# Interface variants of a minibinder against desampylase Jamm1

The target is desampylase Jamm1 from Halobacteriaceae.

Target sequence: MFVLTREGYDSVLDHAQADTPREACGVFVGERDGDLRRVTAVRRVPNVADAPRVRYELDPEATLAVFDEAAAVGREVVGFYHSHPVGPGRPSATDREHAQWPDRVYVVASLAARPPILDAWLWTGEAFERQAVAVR

Starting binder sequence: RVRRRPLRTRREVKSVYARAHLAYMGRHNVLPDAGMVALFRRTFPGMLALYRASPAAFYDEVEELARR

Co-folded model of the target and the binder:
Amino acid sequence: MFVLTREGYDSVLDHAQADTPREACGVFVGERDGDLRRVTAVRRVPNVADAPRVRYELDPEATLAVFDEAAAVGREVVGFYHSHPVGPGRPSATDREHAQWPDRVYVVASLAARPPILDAWLWTGEAFERQAVAVR
Amino acid sequence: RVRRRPLRTRREVKSVYARAHLAYMGRHNVLPDAGMVALFRRTFPGMLALYRASPAAFYDEVEELARR
Repeated sequence: MFVLTREGYDSVLDHAQADTPREACGVFVGERDGDLRRVTAVRRVPNVADAPRVRYELDPEATLAVFDEAAAVGREVVGFYHSHPVGPGRPSATDREHAQWPDRVYVVASLAARPPILDAWLWTGEAFERQAVAVR
Repeated sequence: RVRRRPLRTRREVKSVYARAHLAYMGRHNVLPDAGMVALFRRTFPGMLALYRASPAAFYDEVEELARR
């Protein structure tokens, strides 16, 4: 289960909407308890992909800074997000090919749906497995 | 994997190195402790100097890190 606050959920969708037609992306900081991941902070990260309308790449230096900040307060990076301005709320073949962090949740925010969809996917190192999203 | 291209700024060199460092951390599923992030910061000046002396040697080192 992937748990977001209302503010965290809205922040992801706000970022996705602000950046269209470019893919937005960022990092989730929080706590892990077995299969439960609770987000305590959402960090927007610049998308540095060559073709940001159809791909994302988290800015590497900004991403390292988020890992550092999380460790400093006794938290961890529990996941990442990116947006699909026109695509579905699931990882693309390219997203699967570029997933680097096993045991982390990848959230896809789709603006193609009405209202927008925010779905969560656990990367196992081999496949994305859908995760329940709770807003609390 | 690592795309070799001419890099014109310190920022571009840092971004290429940071990308490889993150790939290493993700491959090993290592939570970045203060040591891993500090290592990146401490070693970047040397990596920048390496690029300036030999772009080929820099990219060899970056590819090794990303693959390790």

All structures and effects on binding described here are computational predictions, not measurements.

## The interhelical loop and helix 1

The P32V variant is predicted to bind the target about as well as the starting binder, which remains the working design. P32, in the loop between the binder's first two helices, rests against target F67. Valine keeps that contact and also reaches target W101, while binder N29 gains a hydrogen bond to target D103. These additions bring no clear benefit.

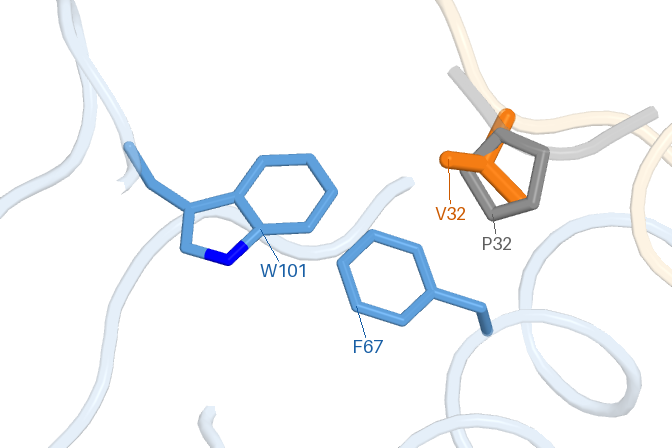
P32V is shown with target F67 and W101, with the old side chain in gray, the new one in orange and target residues in blue. Each close-up shows one of several predicted models, with close polar atoms joined by dashes; some don't hold up in repeat predictions, and the text doesn't count them.

The R19E variant shows reduced predicted binding and is set aside. R19, on helix 1, lies against target E57 and P60 and forms a salt bridge with E57. The variant cannot be placed reliably on the target, but the charge reversal probably turns that attraction into repulsion.

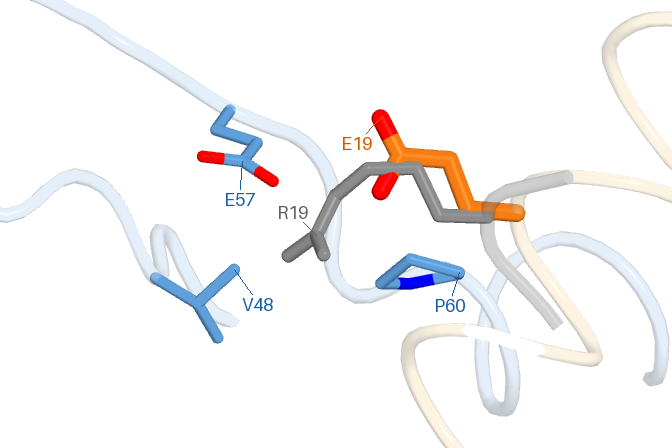
R19E is shown with target V48, E57 and P60.

In our computational screen, P32F is predicted to leave binding unchanged, and proline stays. The phenylalanine meets target E76 instead of F67, and binder L31 comes to rest against target R104. Together with P32V, this suggests that the loop accepts quite different nonpolar side chains at position 32.

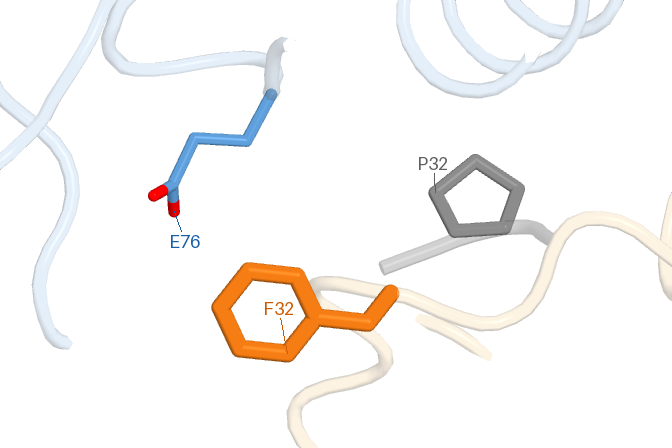
P32F is shown with target E76, with the old binder laid onto the new pose.

The G26N variant is predicted to bind the target worse and is dropped. G26, on helix 1, only grazes target Q100, W101 and P102. No dependable pose emerges for the variant, although a plausible explanation is that a larger, polar side chain fits poorly so near this target loop.

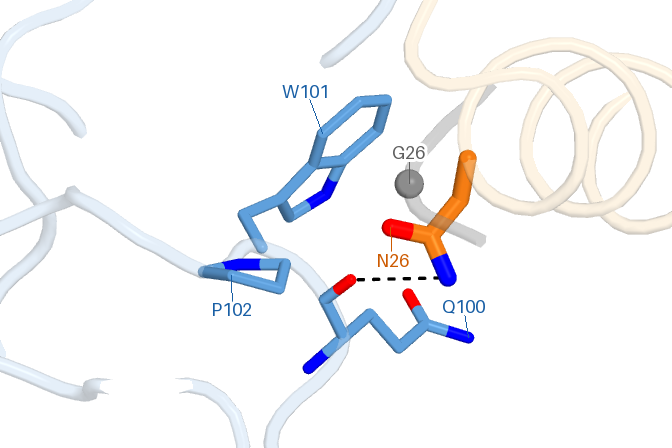
G26N is shown with target Q100, W101 and P102.

The R27Q variant shows essentially unchanged predicted binding and is not adopted. At this helix 1 position, arginine and glutamine alike make only marginal contact with target Q100, so the positive charge appears dispensable. Binder N29 loses its hydrogen bond to target R104 at no evident cost.

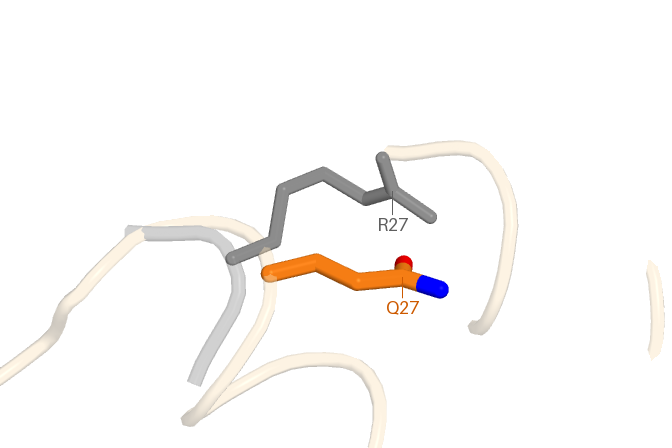
R27Q is shown, with no target residue close enough to be drawn.

## Binder helices facing the target helix

In the screen, F40I is predicted to weaken binding greatly, so phenylalanine stays. F40 extends from helix 2 to cover target L64, whereas the variant has no reliable placement. Isoleucine is also hydrophobic, but it is shorter and branches near the backbone, which suggests that this contact depends on the reach or flat shape of the ring.

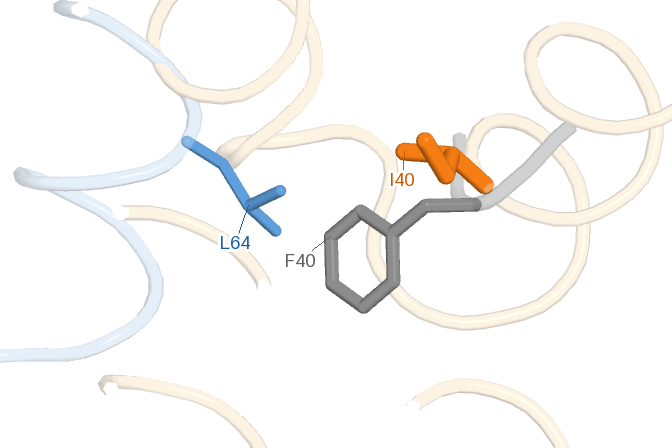
F40I is shown with target L64, with the variant laid onto the earlier design's pose.

The A18P variant is predicted to bind far worse and is discarded. A18, on helix 1, sets its methyl group against target P60. The variant's bound arrangement is uncertain, but proline lacks the backbone amide hydrogen that a helix uses for hydrogen bonding and may distort this part of the binding face.

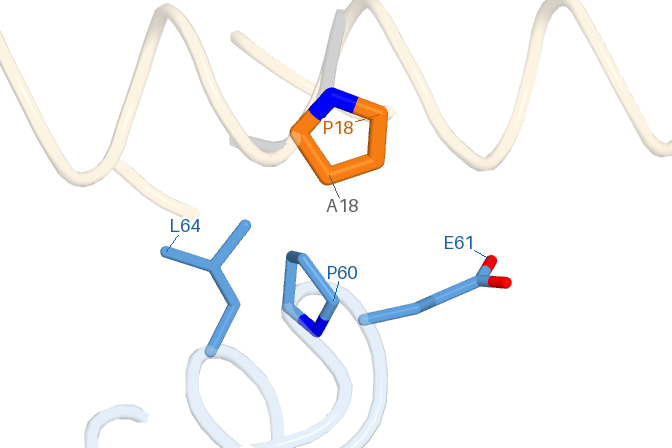
A18P is shown with target P60, E61 and L64.

The L22E variant shows sharply reduced predicted binding and is not kept. From helix 1, L22 nestles among target P60, T63, L64 and F67, a largely nonpolar patch. The variant yields no trustworthy pose. Burying glutamate here would probably sacrifice hydrophobic packing and strip water from a charge without offering it a partner.

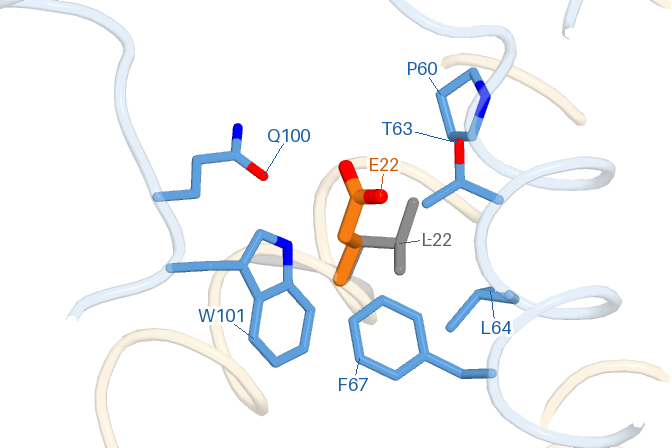
L22E is shown with target P60, T63, L64, F67, Q100 and W101.

In the screen, R41K is predicted to strengthen binding greatly, and this variant becomes the working design. Lysine keeps the salt bridge that arginine makes from helix 2 to target D68. Elsewhere, binder L22 gains contact with target W101, and binder D33 settles against target F67 and forms a salt bridge with target R104. The hydrogen bond from binder N29 to R104 is lost. The shorter side chain may let the binder seat differently while preserving the charge pair, so a conservative change could matter well beyond its own site.

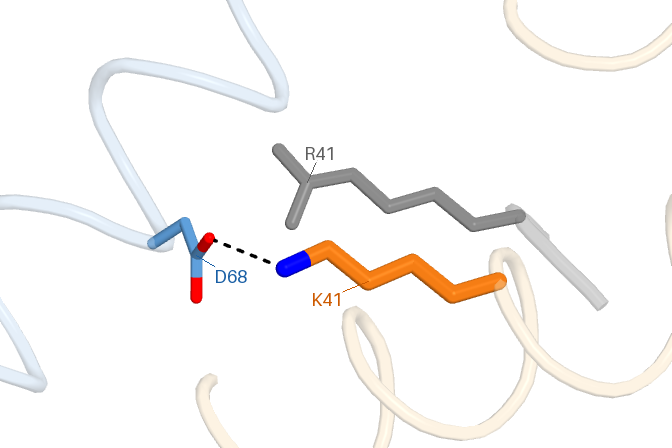
R41K is shown with target D68.

## Helix 1 beside target W101 and P60

The M25Y variant is predicted to bind far worse than the working design, which now carries R41K, and is dropped. In that design M25, on helix 1, touches target F67 and W101. Tyrosine keeps W101 but meets target L64 in place of F67. Binder P32 regains contact with F67, while binder D33 and V37 lose it and the D33 salt bridge to target R104 breaks. The rigid ring appears to disturb a fit that flexible methionine allows.

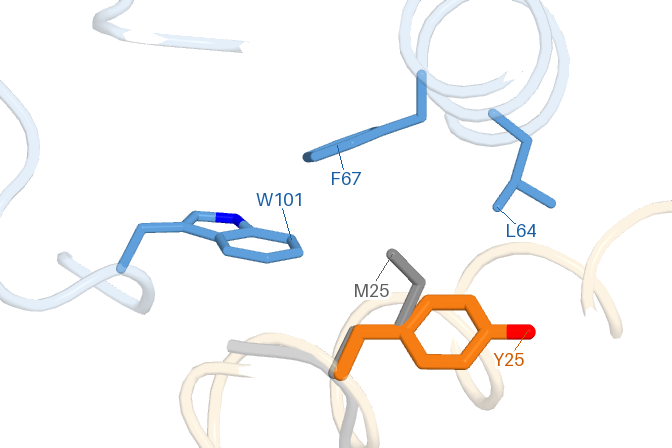
M25Y is shown with target L64, F67 and W101.

The A18K variant shows greatly reduced predicted binding, so alanine stays. In the working design, A18 sits against target P60 and E61, and the variant cannot be positioned with confidence. Although lysine could in principle pair with E61, the site seems too tight for its long side chain.

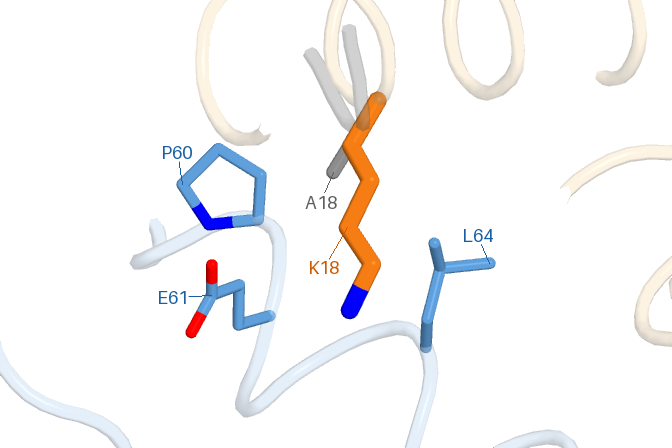
A18K is shown with target P60, E61 and L64.

In the screen, M25I is predicted to weaken binding and is not adopted. Isoleucine retains contact with target F67 but loses W101, and the binder shifts on the target. Binder H21 now touches target L64, binder N29 hydrogen bonds to target R104, and the backbone of binder M36 hydrogen bonds to target D68. As with tyrosine, however, binder D33 and V37 leave F67 and the D33 salt bridge to R104 disappears. These shared losses suggest that unbranched methionine helps to keep helix 2 seated.

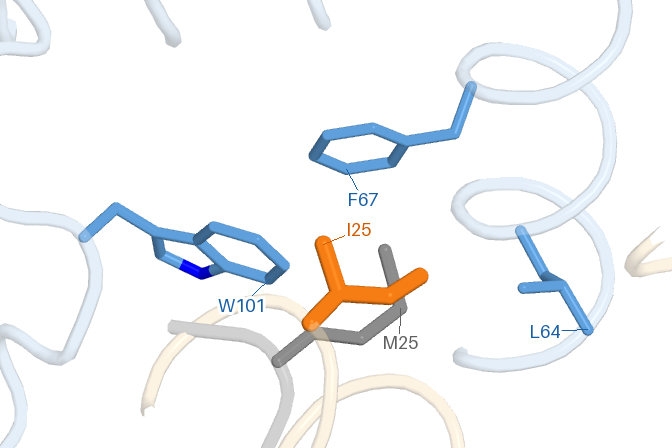
M25I is shown with target L64, F67 and W101.

The A18D variant is predicted to bind far worse and is discarded. It has no dependable pose, but aspartate would bring extra bulk beside target P60 and a negative charge beside target E61. With proline and lysine also faring badly, the simplest inference is that position 18 needs a small residue that favors a helix.

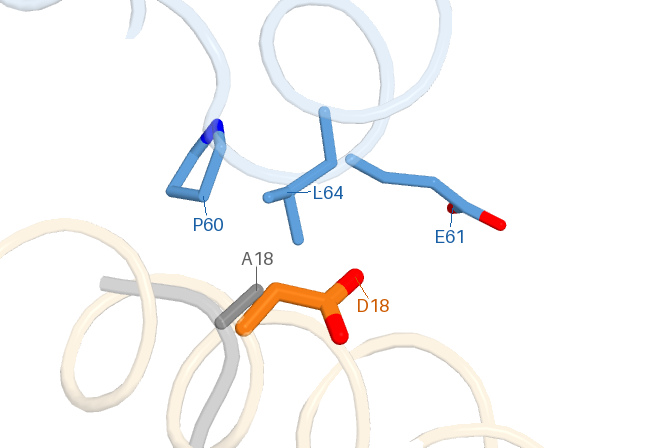
A18D is shown with target P60, E61 and L64.

## Around the target loop at Q100 to P102

The V30G variant shows improved predicted binding and becomes the working design, with R41K retained. Neither valine nor glycine makes a persistent target contact from this position in the binder's loop. The neighboring N29, however, gains hydrogen bonds to the backbone of target P102 and to target R104, and binder M25 adds contact with target L64. Glycine permits backbone angles that valine disfavors, so it may act indirectly by letting the loop bring N29 into place.

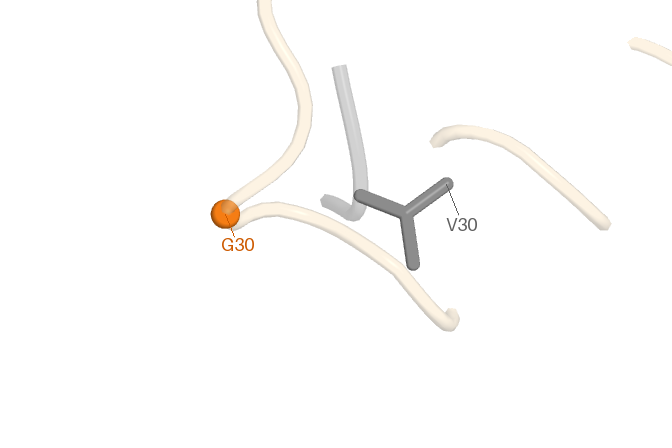
V30G is shown with the old binder laid onto the new pose and no target residue close enough to be drawn.

In the screen, D33Y is predicted to weaken binding relative to this working design, so aspartate stays. D33, at the start of helix 2, lies against target F67 and forms a salt bridge with target R104. Tyrosine keeps F67 and adds target W101, but offers R104 only a hydrogen bond. Binder A18 also picks up contact with target E61. The extra packing apparently does not compensate for the lost charge pair.

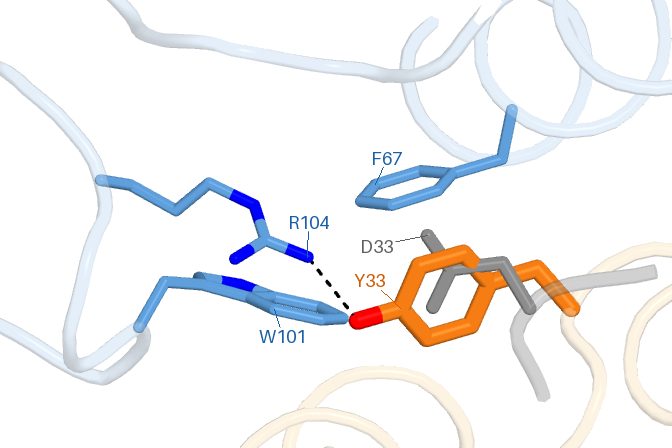
D33Y is shown with target F67, W101 and R104.

The G26A variant is predicted to bind about as well as the working design and is not carried forward. Where glycine only skims target Q100, W101 and P102, alanine sets a methyl group against Q100 and W101. The position seems to have room for this small addition, although the earlier G26N trial suggests that its tolerance is limited.

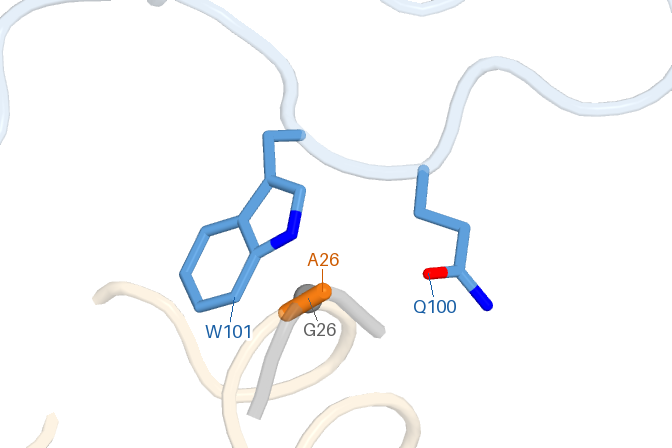
G26A is shown with target Q100 and W101.

## The interface as a whole

The best design of the series carries R41K and V30G. It is predicted to bind far better than the starting binder, and its interface is modelled with confidence.

Final binder sequence: RVRRRPLRTRREVKSVYARAHLAYMGRHNGLPDAGMVALFKRTFPGMLALYRASPAAFYDEVEELARR

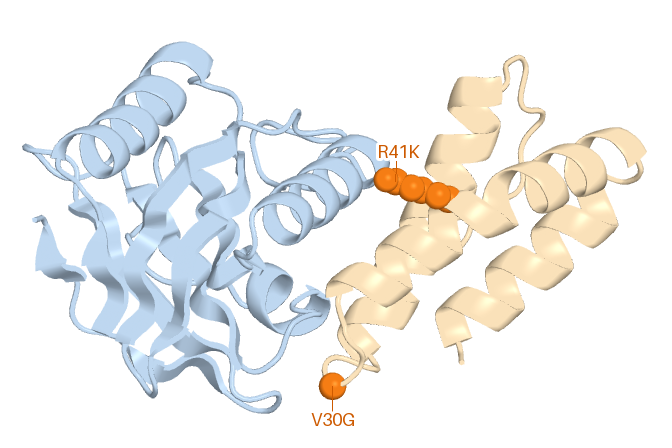
The final complex is shown with the target in pale blue, the binder in pale orange and the changes from the start, V30G and R41K, as orange spheres.

The predictions favor a binder that covers target P60, L64, F67 and W101 with closely fitted nonpolar side chains. On the binder, that means a small alanine at 18, leucine at 22, flexible methionine at 25 and an aromatic phenylalanine at 40. Around this core they favor complementary charges, with binder R19 facing target E57, binder D33 facing target R104, and lysine in preference to arginine at 41 facing target D68. Binder K14, N29 and V37 also contact the target, but no trial tests them directly. Glycine is favored over valine at 30, probably because it helps the loop make its hydrogen bonds.

The predictions disfavor proline or charged residues at binder position 18, glutamate at 19 or 22, tyrosine or isoleucine at 25, asparagine at 26, tyrosine at 33 and isoleucine at 40. Positions 27 and 32 tolerate the changes tried, and 26 accepts alanine. Added contacts alone do not ensure better predicted binding, and the favored designs preserve both the shape of the nonpolar core and the charge pairs around it.